The target is a HEPN domain-containing protein from Methylobacteriaceae.

Target sequence: MPRKLPGPMIDGLMAVSEQLAHASGSMGVRQASMRRGVSSAYYALFHALCTLCADELVGWSKKGSLPPIYRSLDHGLVSKKLRSQEARLIDPAIETIGALFQNLQEKRHAADYAPPSALFSRTEALALIDEARDAITLIEGLDAKARLDLAILLLARPRAA

Starting minibinder sequence: MTKEQAKEILKILKENKDLFSPNFVKAGKKVLEDIIIYGKVTDKEEQLAEVYIRFMKYKLFGE

Co-folded model of the target and the binder:
């Protein structure tokens, strides 16, 4: 049975992303809002992975232990780890989570740094938000063993060469 | 890690099991016991041990 990730930050970031994707106003205001919505959806997914790790290590009710866990996840390494053979051996759904994470990470980078342009339509922004929701749902669908194994993979430090 | 290091860490785990989730404690205990008994573990088990030690040090010593 799927298990909802604890913590209101994930839901809050997803709600903010949807609100921003529907923003009205000038073309500049709409584009800025959609860029922030895409970025917020990416961070919702990133926070979902951090929440998984915190819940698996200490349990969500021990929130005072969370900052070191959140600091241990590196945005660049998370994508590599999710796409690794080790991740696929844990659960094949993680390959899909990784593909969605990588796409969202790329789109977030564009949203934050691309020159002024009509980078996203509302349809495109909403599709990316749906991808973040899909990835979060897949994380929630992992069984207990897969959740622990994924948390350890994400938290592990790279081996020295 | 050496068998002797694993024995020391296993003792600390048992004395401080309430700092972590039960499933993580159970998995950590098994990995440390495997090191003590067999002297070797898989790469996955080594990762778990590294994660446990790092966050145990944080919880106990603020590192």
């Amino acid at each position: 049975m799927p298990r909802k990730l604890p913590g209101p930050m994930i839901d809050g970031l997803m709600a903010v992303s949807e609100q921003l994707a529907h923003a009205s106003g000038s073309m500049g205001v709409r584009q800025a809002s959609m860029r922030r919505g895409v970025s917020s959806a990416y961070y919702a997914l990133f926070h979902a992975l951090c929440t998984l790790c915190a819940d698996e290590l200490v349990g969500w009710s021990k929130k005072g232990s969370l900052p070191p866990i959140y600091r241990s996840l590196d945005h660049g390494l998370v994508s590599k780890k999710l796409r690794s053979q080790e991740a696929r051996l844990i659960d094949p759904a993680i390959e899909t989570i990784g593909a969605l994470f990588q796409n969202l990470q790329e789109k977030r980078h564009a949203a934050d740094y691309a020159p002024p342009s009509a980078l996203f339509s509302r349809t495109e922004a909403l599709a990316l938000i749906d991808e973040a929701r899909d990835a979060i749902t897949l994380i929630e669908g992992l069984d207990a063993k897969a959740r622990l194994d994924l948390a350890i993979l994400l938290l592990a430090r790279p081996r020295a060469a | 890690m050496t068998k002797e290091q694993a024995k020391e860490i296993l003792k600390i785990l048992k004395e401080n099991k309430d700092l972590f989730s039960p499933n993580f404690v159970k998995a950590g205990k098994k990995v440390l016991e495997d090191i003590i008994i067999y002297g070797k573990v898989t790469d996955k088990e080594e990762q778990l041990a590294e994660v446990y030690i790092r966050f145990m040090k944080y919880k106990l010593f603020g590192e």

Every structure and outcome described here is a computational prediction, and none has been measured in the laboratory.

## Candidate 1: R54Q

Checked in silico, R54Q looks like a large downgrade. In the binder's third helix, R54 hydrogen-bonds to target S72 and the backbone of target L155, and lies against target R157 despite their like charges. Glutamine hydrogen-bonds to that arginine but gives up the original bonds, which suggests that they matter more than relief from charge repulsion. The starting design remains the running best.

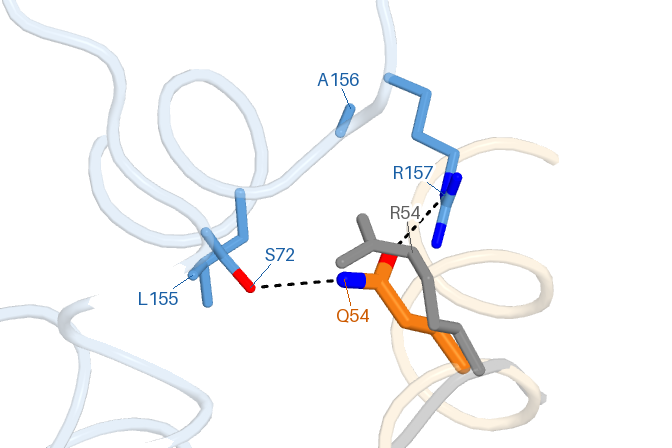
R54Q, with the old side chain in gray, the new one in orange, and target S72, L155, A156 and R157 in blue. Each close-up shows one of several predicted models, with close polar atoms joined by dashes; some don't hold up in repeat predictions, and the text doesn't count them.

## Candidate 2: S21K

With S21K, predicted binding improves relative to the running best. In the binder loop before the second helix, serine hydrogen-bonds to the backbone of target E56 and touches target V58. Lysine bonds instead to the backbone of target D55 and lies along target E56 through G59, preserving a main-chain hydrogen bond with target L57. Binder F24 also gains contact with target L148. The broader packing plausibly outweighs the nearby positive charge of target R3, and S21K is carried forward.

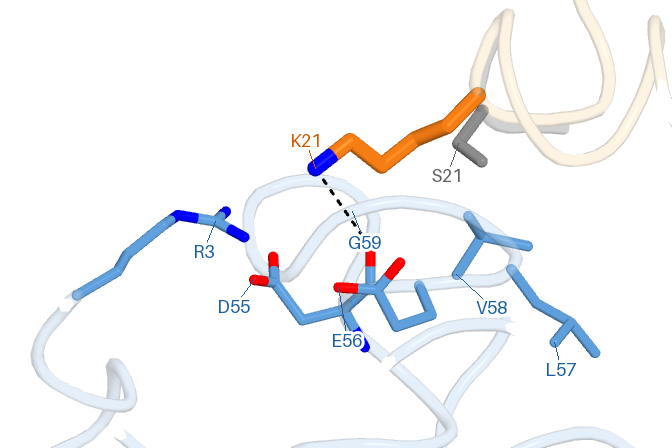
S21K beside target R3 and the stretch from D55 to G59.

## Candidate 3: A27K, Q47A, R54G and F55P

Together, A27K, Q47A, R54G and F55P would seem to leave predicted affinity far lower. No reliable bound arrangement emerges. In the running best, binder F55 sits against target L57, P68, I69 and L155, binder Q47 meets target A156, and binder A27 grazes target L148. Glycine and proline remove the interacting side chains of binder R54 and F55 and may destabilize the third helix, but no single mutation can be blamed.

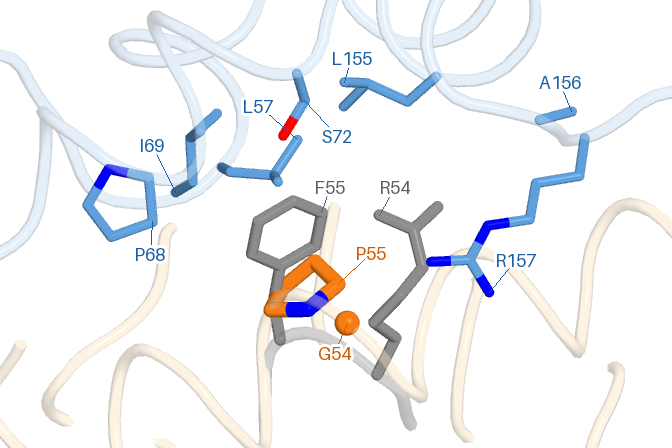
F55P and R54G with target L57, P68, I69, S72 and L155 to R157.

## Candidate 4: F20Y

With F20Y in place, the binder is predicted to fall well short of the running best. This loop phenylalanine touches target L57 and V58, whereas tyrosine keeps only the valine contact. Binder R54 also loses its bond to target S72, although binder K21 gains a salt bridge to target D55. The added hydroxyl may be poorly suited to this nonpolar patch.

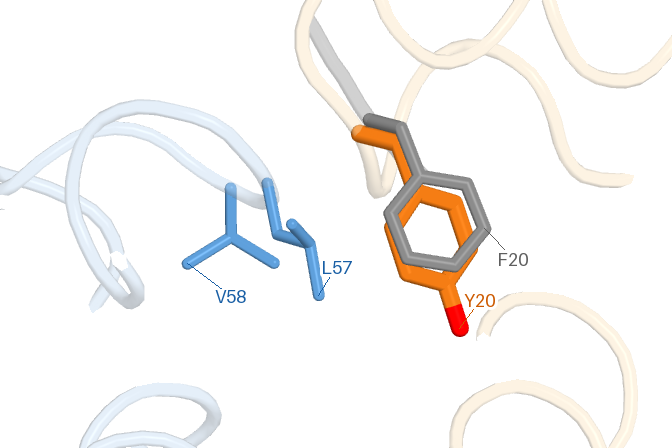
F20Y next to target L57 and V58.

## Candidate 5: R54Y

The predicted effect of R54Y on binding is unfavorable. Tyrosine only brushes target S72, reproducing neither the arginine's hydrogen bonds nor its packing against target R157. Binder F20 and K21 also lose packing with target L57. A rigid ring seems a poor substitute for a long, flexible hydrogen-bond donor.

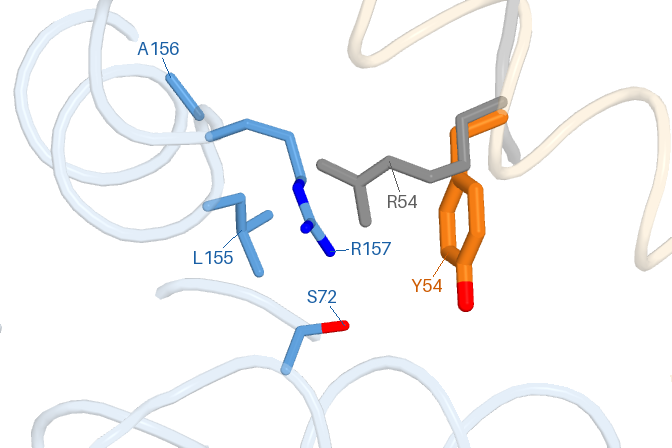
R54Y with target S72, L155, A156 and R157.

## Candidate 6: F24M

The computed binding outlook for F24M is strongly negative. From the binder's second helix, F24 contacts target L57, L148 and I152. Methionine reaches the same residues, so these contacts do not explain the loss. Nearby, binder K21 trades packing against target L57 and V58 for a salt bridge to target D55. The flat ring may fill this hydrophobic site better than a flexible chain does.

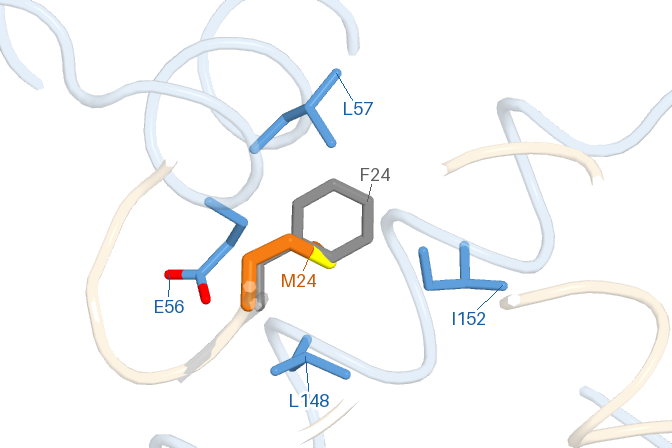
F24M among target E56, L57, L148 and I152.

## Candidate 7: F24H, Q47M, E50R and Y58F

In silico, the combination of F24H, Q47M, E50R and Y58F is a major step down. The binder cannot be placed with confidence. Before mutation, binder F24 occupies its hydrophobic site, while binder Q47, E50 and Y58 touch target A156, R157 and P68, respectively. A polar histidine among aliphatic residues could be costly, as could another arginine beside target R157, but these effects cannot be separated.

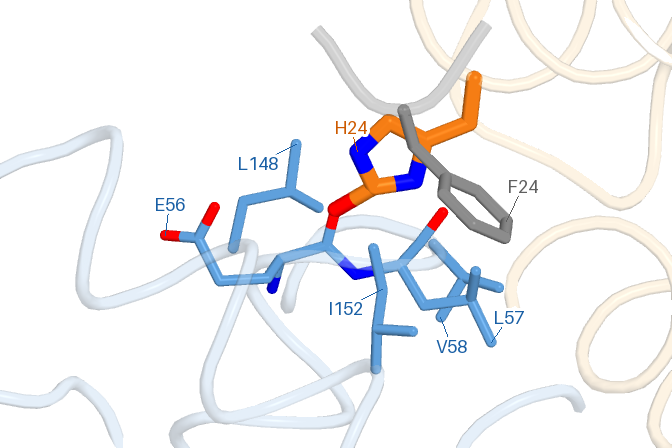
F24H with target E56, L57, V58, L148 and I152.

## Candidate 8: F55Y

Relative to the running best, modelled binding deteriorates sharply with F55Y. At this third-helix position, tyrosine retains the contacts with target L57, P68, I69 and L155 and adds a hydrogen bond to target S72. Elsewhere, packing is lost between binder K21 and target V58, and between binder K44 and target D149. The new bond may not repay the cost of fitting a hydroxyl into a largely nonpolar site.

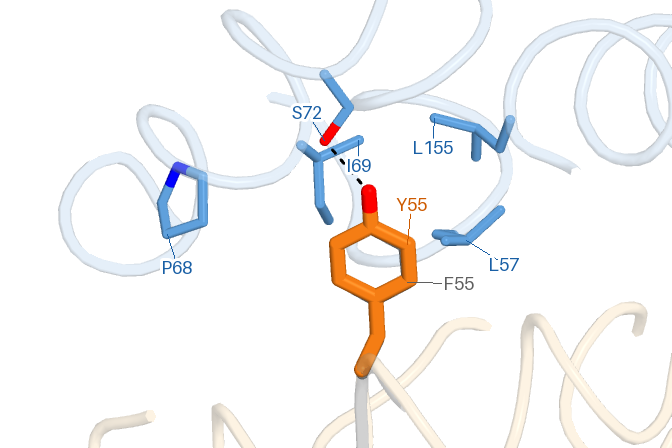
F55Y among target L57, P68, I69, S72 and L155.

## Candidate 9: N23R, F24M, A27L and V51F

It would seem that N23R, F24M, A27L and V51F leave computed affinity much lower. The complex is too uncertain for new contacts to be assigned. In the running best, binder N23 and A27 skim the target near its L148, while binder V51 rests against target I152, L155 and A156, where phenylalanine might be too bulky. F24M is already damaging alone, so the part played by the other mutations is unclear.

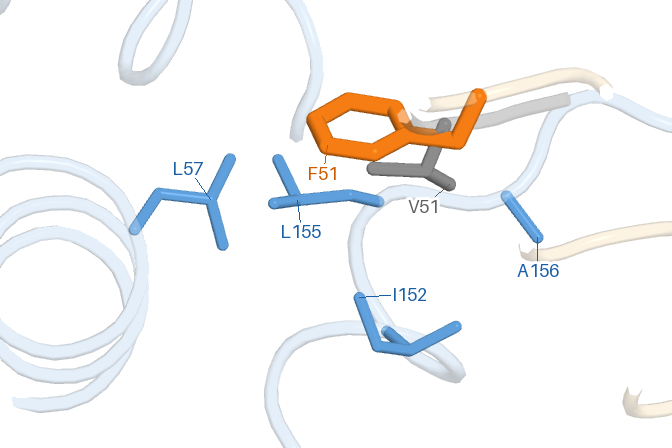
V51F, with the variant laid onto the earlier design's pose, beside target L57, I152, L155 and A156.

## Candidate 10: A27L

Carrying A27L, the binder is expected to underperform the running best by a wide margin. The second-helix alanine scarcely reaches target L148, and leucine makes fuller contact. However, binder V51 loses packing against target I152, as does binder K44 against target D149. The extra bulk may push the neighboring helix out of position.

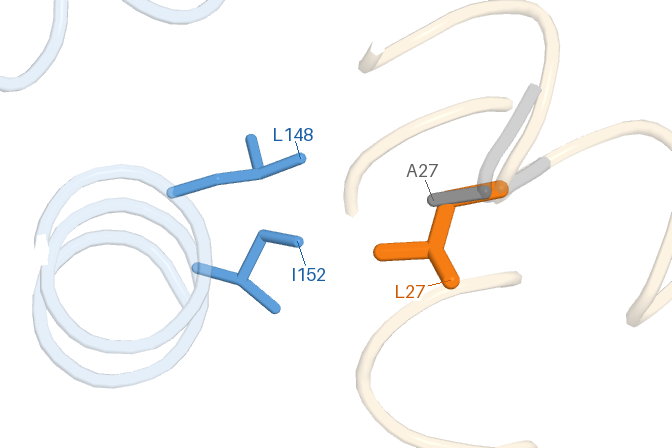
A27L facing target L148 and I152.

## Candidate 11: R54T

For R54T, the prediction for binding is highly unfavorable. Threonine makes no persistent contact with the target, forfeiting the arginine's bonds to target S72 and L155. The binder loop also loses some packing against target L57 and V58. This short, branched side chain probably cannot span the gap, and it is less suited to a helix.

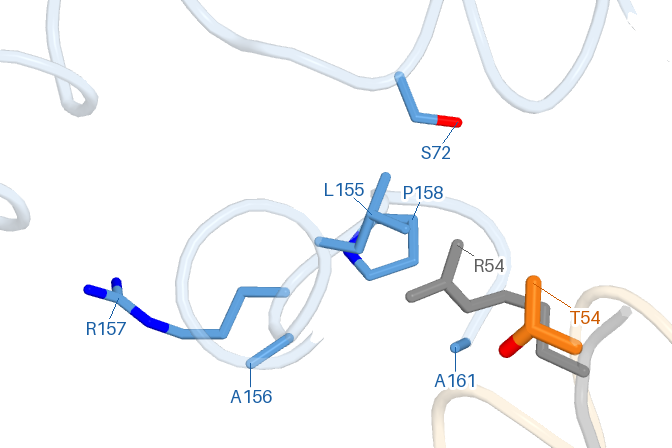
R54T with target S72, L155 to P158, and A161.

## Candidate 12: R54G

R54G has a very poor predicted binding outlook. Glycine removes the side chain that engages target S72, L155 and R157, may loosen the helix, and yields no dependable complex. This mutation alone thus suffices to produce the kind of loss seen in candidate 3, although the other mutations there are not thereby shown to be harmless.

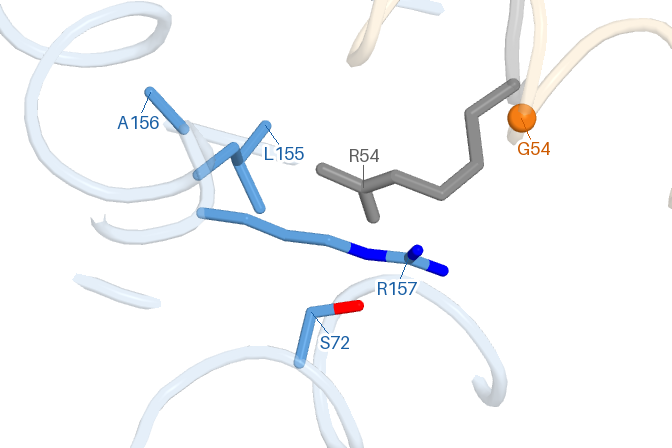
R54G near target S72, L155, A156 and R157.

## Candidate 13: R54L

Assessed computationally, R54L looks like a severe downgrade. Leucine makes only glancing contact with target R157 and cannot replace the arginine's hydrogen bonds. Binder F24 also loses contact with target L148. Because leucine favors helices, the result suggests that this position needs reach and polar bonding beyond mere helix stability.

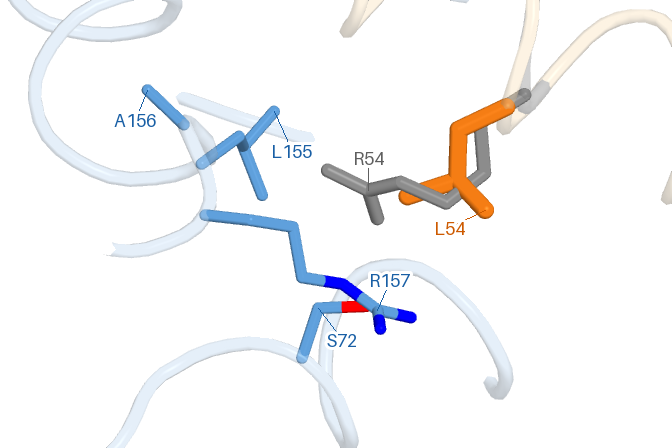
R54L beside target S72, L155, A156 and R157.

## Candidate 14: F24Y

Predicted binding falls steeply from the running best with F24Y. Tyrosine keeps the contacts with target L57 and I152 but loses target L148, and binder F20 no longer rests against target L57. Taken with F24M, this suggests that the site prefers a side chain that is both aromatic and wholly nonpolar.

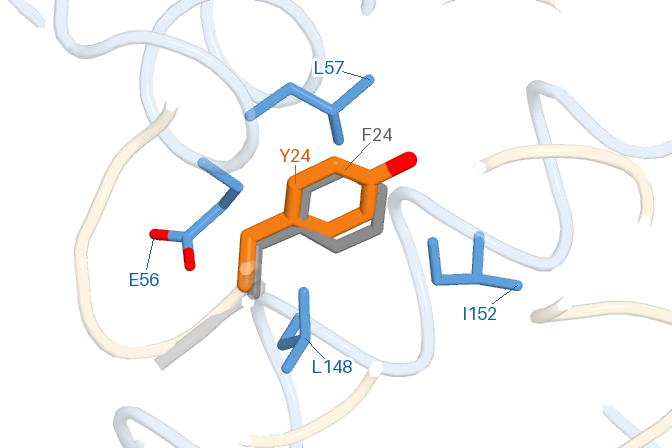
F24Y among target E56, L57, L148 and I152.

## Candidate 15: Q47M

Q47M appears to leave predicted affinity higher. The third-helix glutamine touches target A156, and methionine extends that contact to target L153, plausibly because a nonpolar chain of similar length better matches this surface. Binder K21 gains a salt bridge to target D55, though several poorer candidates share that feature. Binder K44 loses packing against target D149, and binder R54 loses its bond to target S72, which therefore seems dispensable. Q47M joins S21K in the running best.

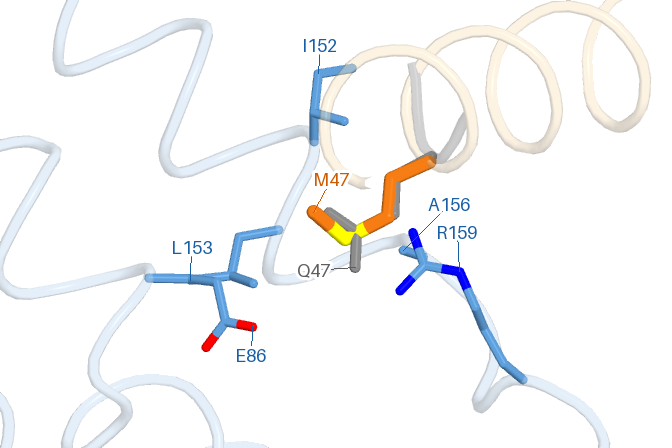
Q47M with target E86, I152, L153, A156 and R159.

## Candidate 16: N23R, K26E, D43V and K44M

With N23R, K26E, D43V and K44M in place, the binder is predicted to outbind the running best. In its second helix, N23 only grazes target L148, whereas arginine lies against target A144 and L148. Binder position 26 makes no lasting target contact before or after mutation.

In the third helix, D43V exchanges a marginal contact with target R159 for packing against target E86. K44M gives up a salt bridge to target D149, removes a like charge near target K145, and lays methionine against target E86, I90, D149 and I152. Wider packing may explain the gain, but no mutation is isolated, and all four are carried forward.

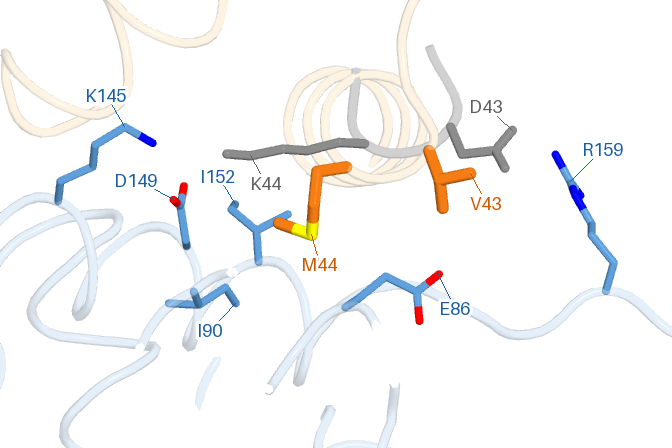
K44M and D43V with target E86, I90, K145, D149, I152 and R159.

## The final design and the target's preferences

The best design overall combines S21K, N23R, K26E, D43V, K44M and Q47M. Its interface is modelled with confidence, and its predicted binding is far better than that of the starting design.

Final sequence: MTKEQAKEILKILKENKDLFKPRFVEAGKKVLEDIIIYGKVTVMEEMLAEVYIRFMKYKLFGE

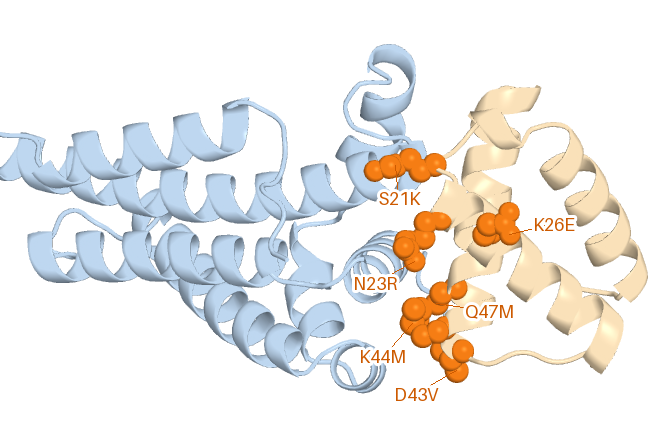
The final complex, with the target in pale blue, the binder in pale orange, and side chains that differ from the start as orange spheres.

The predictions favor a hydrophobic center built on binder F20, F24 and F55, which gather around target L57, supported by binder L48 and V51 against target I152. At binder position 54 they favor arginine over every replacement tried, probably because it reaches the backbone of target L155. Binder Y58 and K59 maintain contacts with target P68 and S65, although neither is tested alone.

Around this center, the predictions favor long side chains that extend packing: lysine at binder position 21, along target D55 to G59, and methionine at binder position 47, against target L153 and A156. Binder R23, E26, V43 and M44 are supported only as a group. The predictions argue against tyrosine in place of any of the three central phenylalanines, methionine at binder position 24, and leucine in place of the small binder A27, even where the replacement preserves local contacts or adds a new one.